# Side-chain changes in a minibinder against the putative phosphoesterase BH1439

The target was the putative phosphoesterase BH1439 from Halalkalibacterium halodurans.

Target sequence: MNYGVALFPSKPLQDLANSYRMRYDPHYTLIPPHVTLKEPFELEEQELPSVVKRVREIAKGVDPFPLEVYKVDTFYPVSNTLFFKIREHSALTELYEQLHTSPFKRNEKYSFVPHLTIGQNLSYDELSDNLGRLKMKQIQHEEIVDRIQLLYQLDNGSWTVYETFKLGKEE

Starting binder sequence: MAKRFEDMTAEEFPEFVAGIPEEFKDFPDLSFDSVSGEAIRAFRDLEEAVRGYRENASEEMKRAVESNPEALAIVNARLEALD

Predicted structure:
């Protein structure tokens, strides 16, 4: 079964992201607006308890922090993906790095670009037009993130929450 | 493929930039994470190389980029994103 770790932004940012995702993101109905912390991985049923314990430990080790959207950007030419760019923050980087140590598959140190996807698989013309338009809007948003989620994938390809973990708290 | 700007000649830089679309043309369609870790690293390497180009490109390198339409389009898009 496929699992992953993400954080979900507040309703105002989800609504803003969804106003673009509805038209520009083919995965709009499969997963809510999110920032990926750990890319999808497979687990056997007997592995799940130890992974849940590890995610809980990681979450307790990181305090709630500001999540800041500061511009709209693209991964062009690597990917025709449009996103809200998230300002780097030591707490966010720590979550990412801890989710890429044992038992999680390692990743390269500088492969994290925090982002919230608002469009993907765009034609170049769609990408270019929307990037120019959205830059003019000067989208900026800041909120406090106090939790992360372990997600699992259903047979229909949609993702749902397995467990929510409060940052910095024992409960 | 990952190279630092200072390690590239005027001929190598536009070839590096122009090669990225072909390298990633078959990018996986992932419903959870739409961009792989390898793709993200390539993107970060490109951003750093374009910063080096903006700050230190020789006239020879600028001419080489300008004579390569695909490289020029990519460099201009990334320069605009840096602003």
């Amino acid at each position: 079964m496929n699992y992953g770790v993400a954080l979900f932004p507040s309703k105002p940012l989800q609504d803003l992201a969804n106003s673009y995702r509805m038209r520009y993101d083919p995965h709009y109905t499969l997963i809510p607006p999110h920032v990926t912390l750990k890319e999808p991985f497979e687990l056997e049923e007997q592995e799940l308890p130890s992974v849940v314990k590890r995610v809980r430990e990681i979450a307790k080790g990181v305090d709630p922090f500001p999540l800041e959207v500061y511009k709209v950007d693209t991964f062009y030419p690597v990917s025709n993906t449009l996103f809200f760019k998230i300002r780097e923050h030591s707490a966010l980087t720590e979550l990412y790095e801890q989710l890429h140590t044992s038992p999680f598959k390692r990743n390269e140190k500088y492969s994290f670009v925090p982002h919230l996807t608002i469009g993907q698989n765009l034609s170049y013309d769609e990408l270019s037009d929307n990037l120019g338009r959205l830059k003019m809007k000067q989208i900026q948003h800041e909120e406090i993130v106090d939790r992360i989620q372990l997600l699992y994938q259903l047979d229909n390809g949609s993702w749902t929450v397995y467990e929510t973990f409060k940052l910095g708290k024992e409960e | 493929m990952a190279k630092r700007f200072e390690d590239m000649t005027a001929e190598e830089f536009p070839e590096f930039v122009a090669g990225i679309p072909e390298e990633f043309k078959d990018f996986p369609d992932l419903s959870f994470d739409s961009v792989s870790g390898e793709a993200i690293r390539a993107f970060r390497d490109l951003e750093e190389a374009v910063r080096g180009y903006r700050e230190n490109a020789s006239e020879e390198m600028k001419r080489a980029v300008e004579s390569n339409p695909e490289a020029l389009a990519i460099v201009n898009a990334r320069l605009e994103a840096l602003d």

All structures and changes in binding described here were predicted by computation, and none was confirmed by measurement.

## The binder loop beside target H27 and W159

The first variant carried S31L, at a loop serine that lay against target H27 and hydrogen-bonded to target W159. The mutation appeared inconsequential for predicted binding and was not kept. Leucine touched target H27, L30 and W159, so the added nonpolar contact may only have offset the lost hydrogen bond and the cost of fitting a larger group.

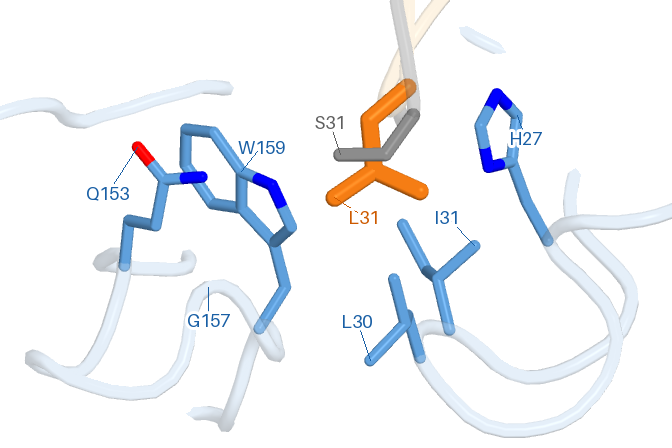
S31L beside target H27, L30 and W159, with the old side chain in gray, the new one in orange and target residues in blue. Only one of the repeated predictions is pictured each time, with dashes for its possible hydrogen bonds; only those that persist from model to model count as bonds in the text.

F32P replaced a loop phenylalanine that sat among target G4, V5, A6, I31, T36, P40, L151 and W159, its backbone hydrogen-bonded to target H34. With this mutation, the binder was predicted to bind less readily, and F32 stayed. Proline made a backbone hydrogen bond to target H27 but rested against only P40 and W159. Its small ring probably left the pocket underfilled, and proline also lacks a backbone NH to donate.

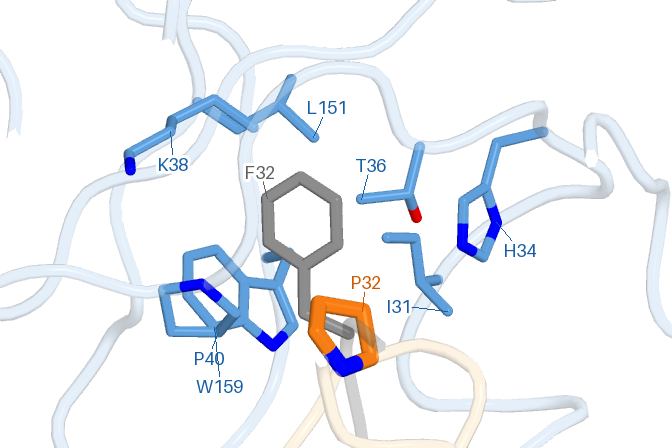
F32P among target I31, H34, T36, P40, L151 and W159.

S31A shortened the serine that met target H27 and W159. What it produced was slightly tighter predicted binding, and this variant became the parent sequence. Alanine touched target H27 and L30 without bonding to W159, suggesting that a compact nonpolar group suited this spot a little better than a hydroxyl.

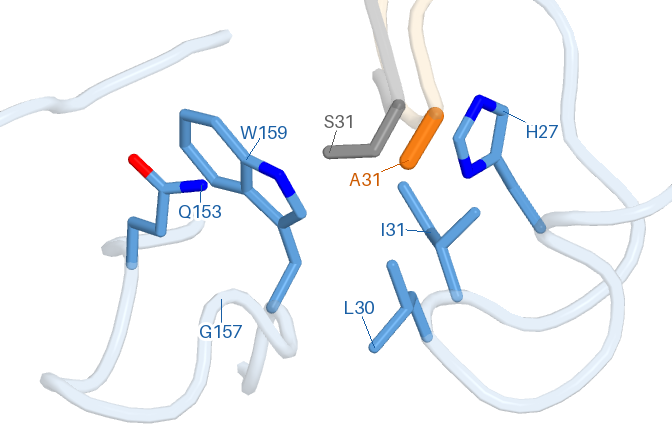
S31A near target H27, L30 and W159.

## Around target Y76 to V78 and the adjoining binder loop

F24N changed a helix 1 phenylalanine that leaned on target V78. In silico, affinity was essentially unaltered, and the parent sequence stood. Asparagine still reached V78, which binder A42 now touched as well, so an aromatic ring did not seem necessary here.

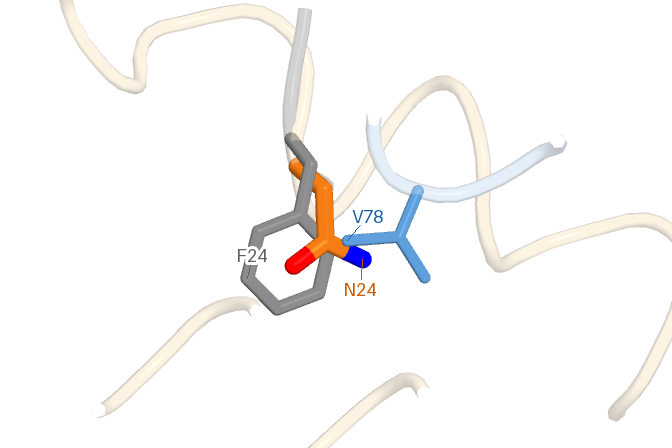
F24N next to target V78.

A73Q lengthened a helix 4 alanine that only grazed target Y76. The mutation was expected to leave affinity intact and was not carried forward. Glutamine hydrogen-bonded to Y76 and touched target Y124. Meanwhile binder P21 left target P77, and binder E47 lost its salt bridge to target K85, so gains and losses may have cancelled.

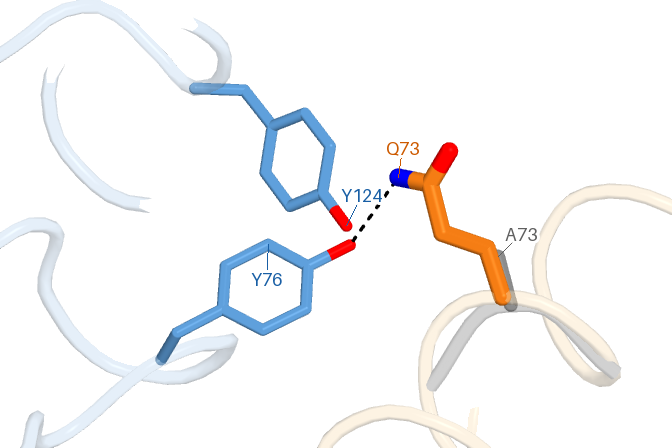
A73Q with target Y76 and Y124.

S34N altered a loop serine that touched and hydrogen-bonded to T117, on a target strand. Benchmarked against the parent sequence, the variant ranked lower for predicted binding and was dropped. Asparagine bonded to both target T81 and T117 and touched Q120, but binder V35 lost contact with target S79. The longer side chain may have won its extra bond by displacing the surrounding loop.

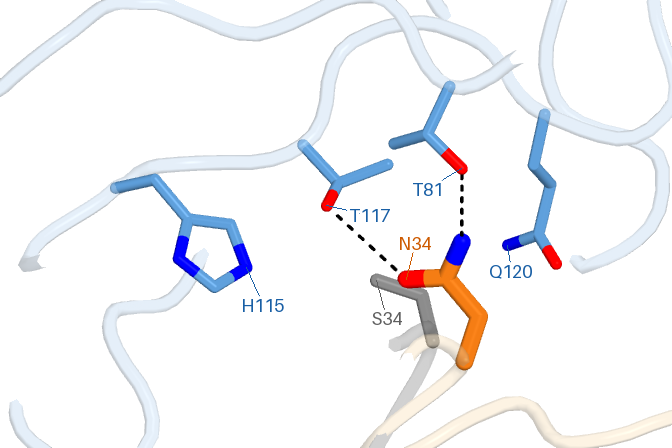
S34N among target T81, H115, T117 and Q120.

I74E put a carboxylate in place of a helix 4 isoleucine that rested on target Y76 and P77. It appeared severely detrimental to predicted binding and was rejected. The binder could no longer be placed on the target with confidence, leaving no contacts to interpret. A likely cause was the cost of stripping water from a charge to set it against two largely nonpolar rings.

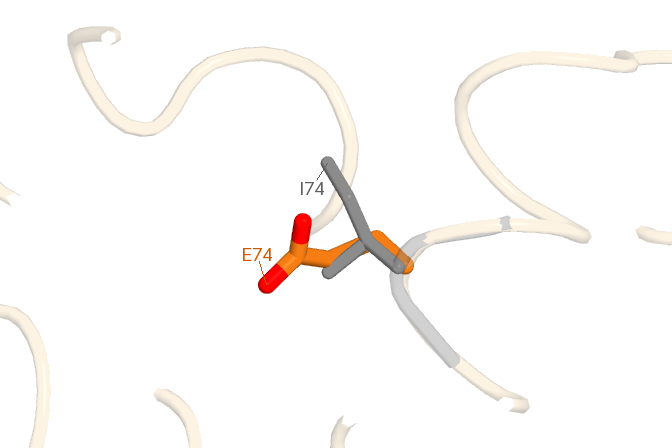
I74E, with the parent binder laid onto the variant's pose.

A77W enlarged a helix 4 alanine whose only partner was target Y76. The binder was predicted to bind much as before, so alanine remained. Tryptophan spread over target T74, Y76, Y124, L127, S128 and L131 and hydrogen-bonded to Y124. These contacts did not explain why so much added surface brought no benefit.

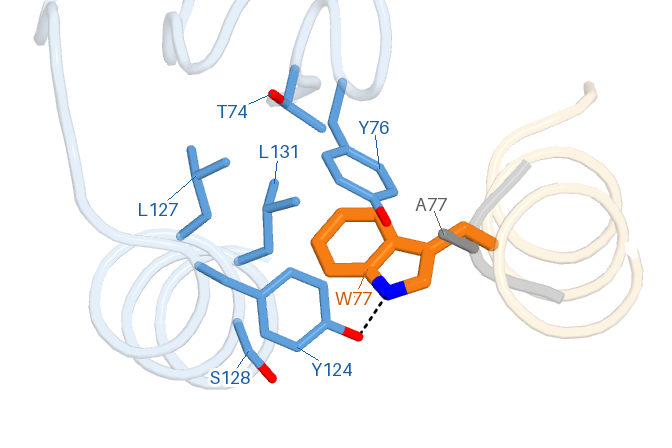
A77W against target T74, Y76, Y124, L127, S128 and L131.

Back in the loop, A31Q replaced the alanine lying on target H27 and L30. The result was weaker modelled binding, and the mutation was discarded. Glutamine kept both contacts and added a hydrogen bond to target Q153, while binder P21, V35 and E47 each lost an interaction. Since leucine had been tolerated here, the trouble was probably length combined with polarity: a flexible amide is costly to immobilize and remove from water.

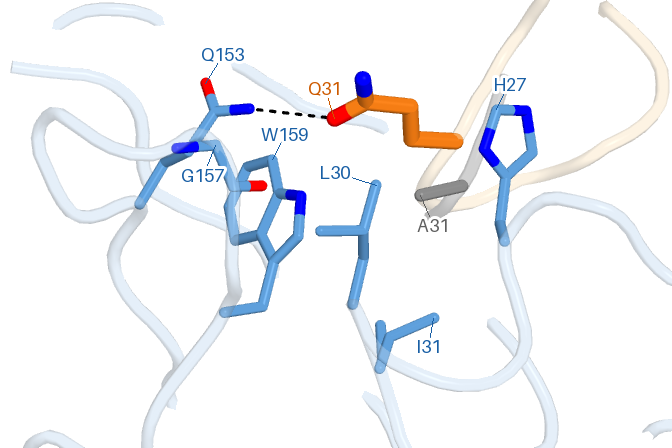
A31Q near target H27, L30 and Q153.

S34T added a methyl group to the loop serine bonded to target T117. In silico, affinity was about the same, and the parent sequence kept serine. Threonine preserved the T117 bond and also touched target Q120. Set beside S34N, this suggested that the site preferred a hydroxyl held close to the backbone.

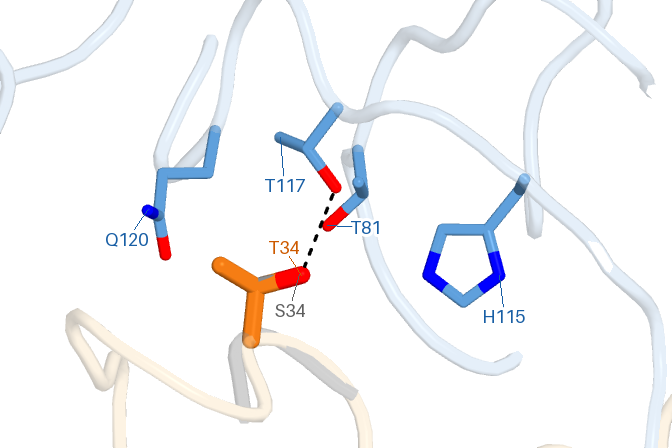
S34T beside target T117 and Q120.

## Helix 2 facing target D73 and F75

E47Q neutralized a helix 2 glutamate that formed a salt bridge with target K85 while sitting near the like charge of target D73. The mutation was expected to lower affinity sharply and was not kept. Glutamine made no lasting contact with the target, and the backbone hydrogen bond between binder G37 and target S111 disappeared. The salt bridge alone was an incomplete explanation, because A73Q had lost it without penalty. A wider shift in how the binder sat may have contributed.

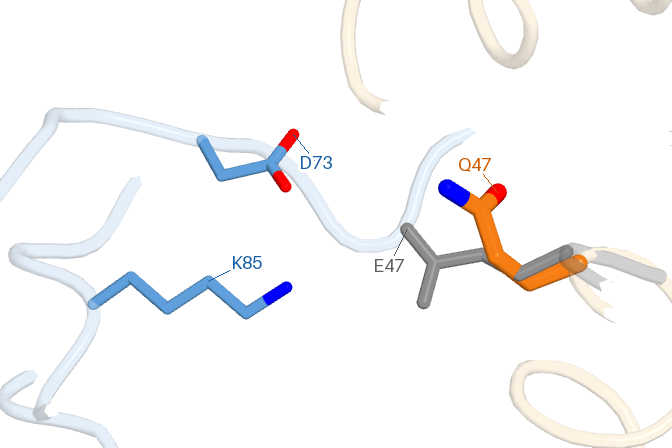
E47Q with target D73 and K85.

F43M exchanged the helix 2 phenylalanine that lay against target T74 and F75. Compared with the parent sequence, the variant ranked far lower for predicted binding and was set aside. Methionine reached target F75, Y76 and V78, but binder P21 and F24 came away from target P77 and V78, and binder F32 lost its bond to target H34. A rigid aromatic ring probably supported this region in a way that a flexible chain could not.

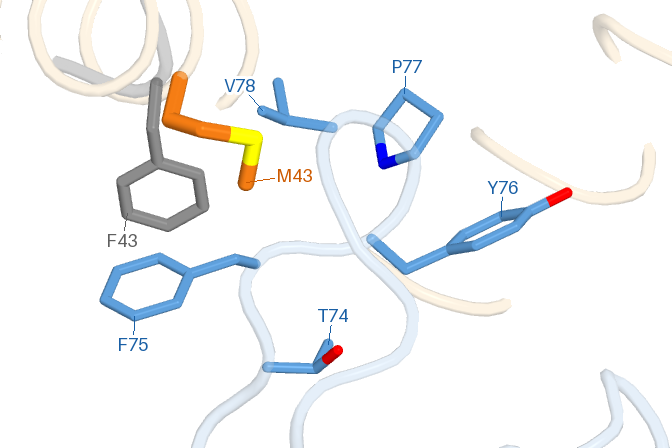
F43M alongside target T74, F75, Y76, P77 and V78.

## The binder loop and the helices around it

D29G/L30S/F32P/I40F combined three loop mutations with one in helix 2. Binder D29 had contacted target H27, Q120 and N121, and the backbone of binder L30 had bonded to Q120. Binder F32 had filled its pocket, while I40 had touched target F75, S111, F112 and V113. The combination appeared highly detrimental to predicted binding and was rejected. Both G29 and S30 made backbone bonds to target H27, P32 reached only part of the pocket, and F40 traded target S111 for Y110 and H115. F32P, unfavorable alone, plausibly contributed, but the other effects could not be separated.

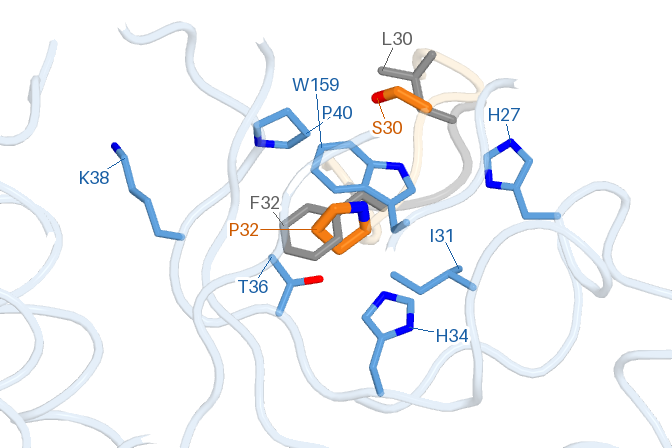
F32P and L30S with target H27, I31, H34, T36, P40 and W159.

L30S/F32P/E80Q/D83N repeated two of those loop mutations, at the residues meeting target Q120 and the pocket, and neutralized two acids near the binder's C terminus. E80 had made a backbone hydrogen bond to target K135, whereas D83 had no consistent partner. This binder was predicted to bind far less readily and was also dropped. No reliable bound arrangement emerged. Loss of F32 was again a reasonable suspect, though it need not have accounted for the whole decline.

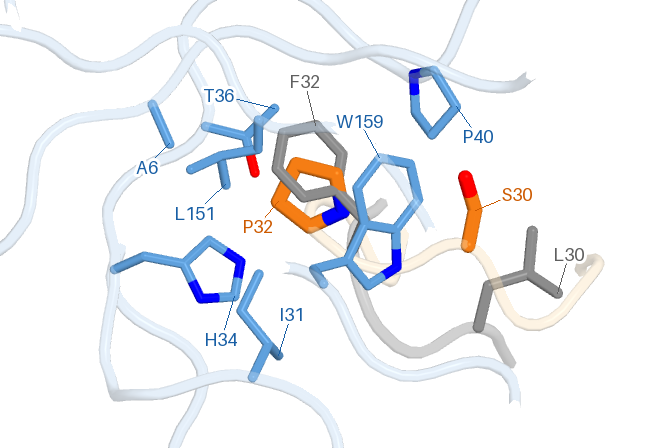
F32P and L30S with target A6, I31, H34, T36, L151 and W159.

A77Y placed a tyrosine at the helix 4 alanine touching target Y76. What it produced was weaker computed binding, so A77 stayed. Tyrosine covered target T74, Y76, Y124 and L131 without the hydrogen bond that tryptophan had made, and binder P21 parted from target P77. Those differences might explain why one large ring was tolerated and the other was not, since size alone could not.

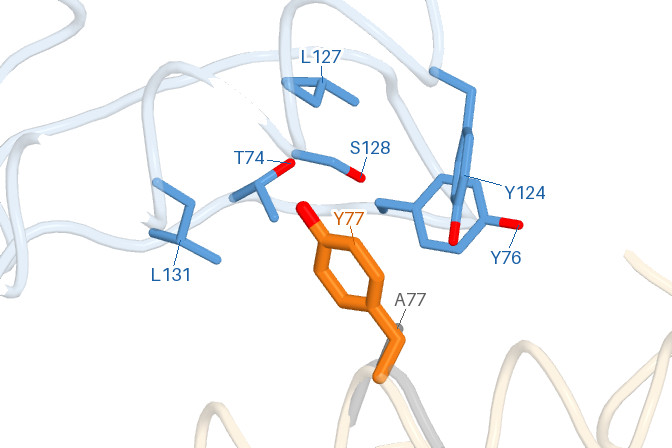
A77Y against target T74, Y76, Y124 and L131.

L30D changed the binder's loop leucine, which engaged target Q120 only through its backbone. In silico, affinity rose slightly, and L30D joined S31A in the parent sequence. Aspartate kept the same backbone bond and added nothing, so the contacts did not explain the gain. A polar side chain may simply have suited a position where leucine found no target surface to cover.

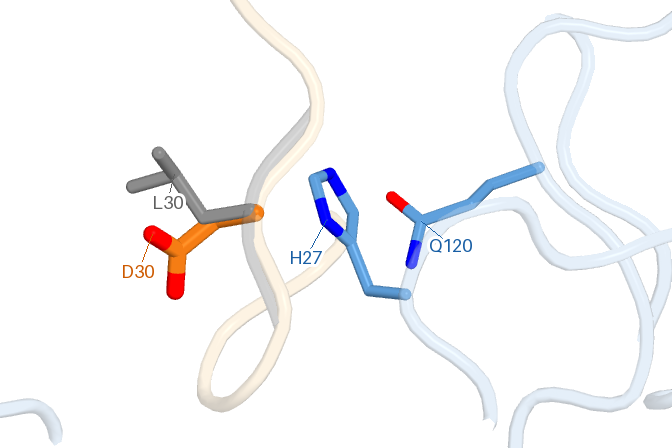
L30D near target H27 and Q120.

D29S/D30Y/E38Y/I40F spanned the loop and the start of helix 2. Binder D29 had met target H27 and N121, D30 had bonded to target Q120, E38 had lain on target K109 and Y110, and I40 had occupied the patch around target F75 and F112. The set was expected to lower affinity greatly and was not adopted. S29 still bonded to H27, but the Y30 backbone now bonded to target Q153 and W159. Y38 added target N107, F40 exchanged target F112 for H115, and binder I20 and P21 left target P77. The three new rings may have forced a different seating, although none was tested alone.

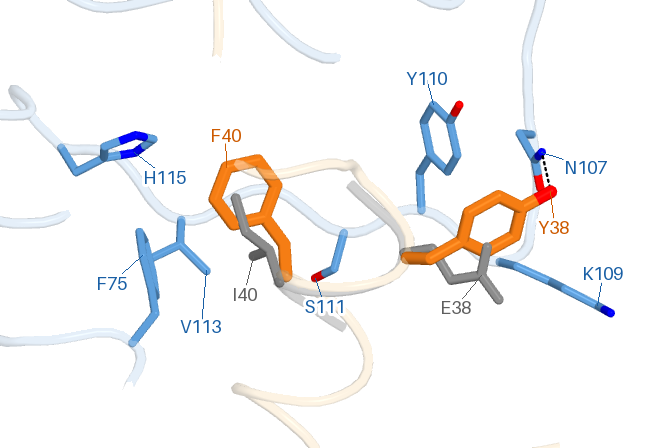
I40F and E38Y among target F75, N107, K109, Y110, V113 and H115.

F24L/D29S/G37D/A39H altered two binder residues resting on target V78 (F24 and A39), the aspartate beside target H27 and N121, and a helix 2 glycine whose backbone bonded to that of target S111. Against the parent sequence, the variant ranked lower for predicted binding and was discarded. L24 scarcely reached V78, H39 kept that contact, and S29 bonded to H27 and N121. D37 traded the S111 bond for one to target N107 and sat near target E39. Repulsion between these two acids was one possible cause among several.

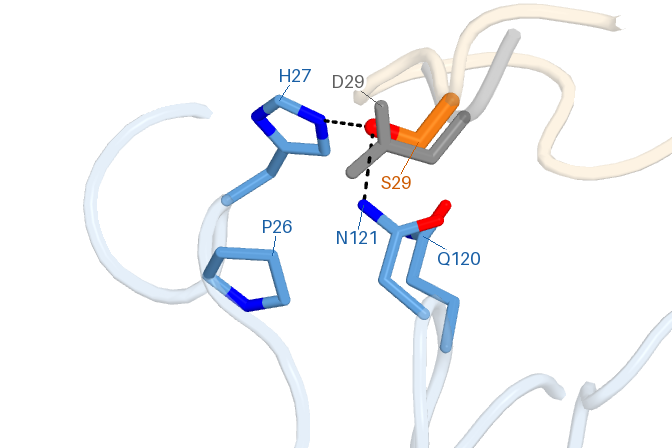
D29S with target P26, H27, Q120 and N121.

D30S/A39Q/L46F/N76E changed the loop residue bonded through its backbone to target Q120, two helix 2 residues lying on target V78 and P77 respectively, and a helix 4 asparagine with no regular target contact. The combination appeared beneficial to predicted binding and was kept. S30, Q39 and F46 retained their predecessors' partners, and E76 still had none. Binder E47 lost its salt bridge to target K85, and binder R78 its bond to the backbone of target Y76. The larger Q39 and F46 may have fitted the target loop more closely, as aromatic rings often do against proline, but the contacts did not establish this and no single mutation could be credited.

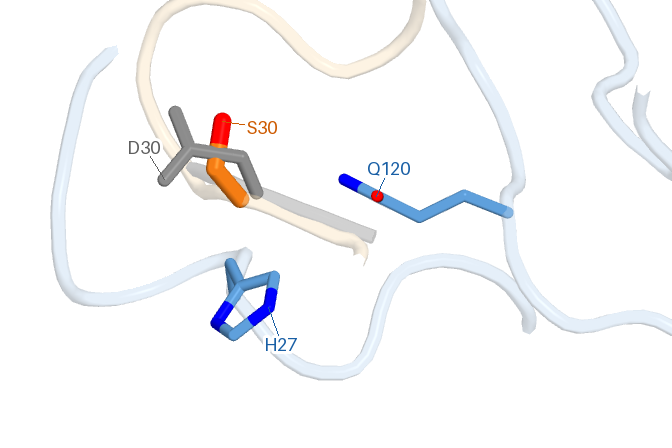
D30S near target H27 and Q120.

## The interface as a whole

The best design carried L30S/S31A/A39Q/L46F/N76E relative to the starting binder and ranked far above it for predicted binding, with a confidently modelled interface.

Final binder sequence: MAKRFEDMTAEEFPEFVAGIPEEFKDFPDSAFDSVSGEQIRAFRDFEEAVRGYRENASEEMKRAVESNPEALAIVEARLEALD

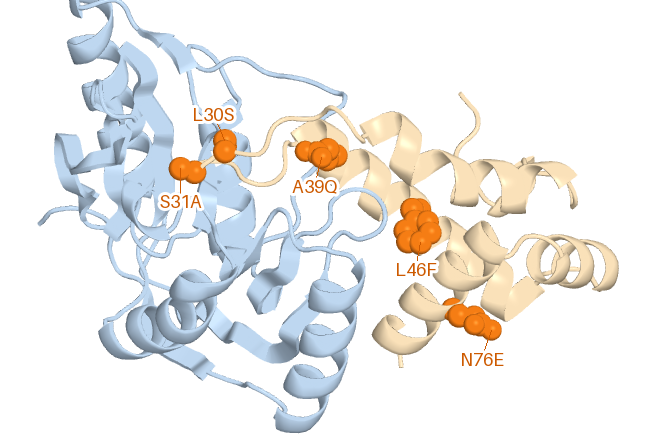
The whole final complex, with the target in pale blue, the binder in pale orange and the side chains that differ from the start as orange spheres.

In the binder loop, the predictions favored phenylalanine at position 32, filling the pocket lined by target I31, T36, P40, L151 and W159. Around it they preferred a small nonpolar alanine at 31 and a short hydroxyl side chain, serine or threonine, at 34 to meet target T117. Position 30 worked through its backbone and accepted a small polar residue.

On the helices, the predictions favored an aromatic ring at binder position 43 against target F75, a hydrophobic side chain at 74 against target Y76 and P77, and glutamate at 47, even though its salt bridge was absent from the best design. Binder G37 and I40 seemed worth keeping, and Q39 and F46 worth including, but the evidence for all four came only from combined mutations. Positions 24 and 73 each tolerated a polar amide.

The changes to avoid, by these predictions, were proline at 32, a negative charge at 74, methionine at 43, glutamine at 47 and amide side chains at 31 or 34. Large rings at 77 gave no gain at best. Extra surface or an extra hydrogen bond often failed to improve modelled binding, which seemed to depend more on leaving the central hydrophobic contacts well seated.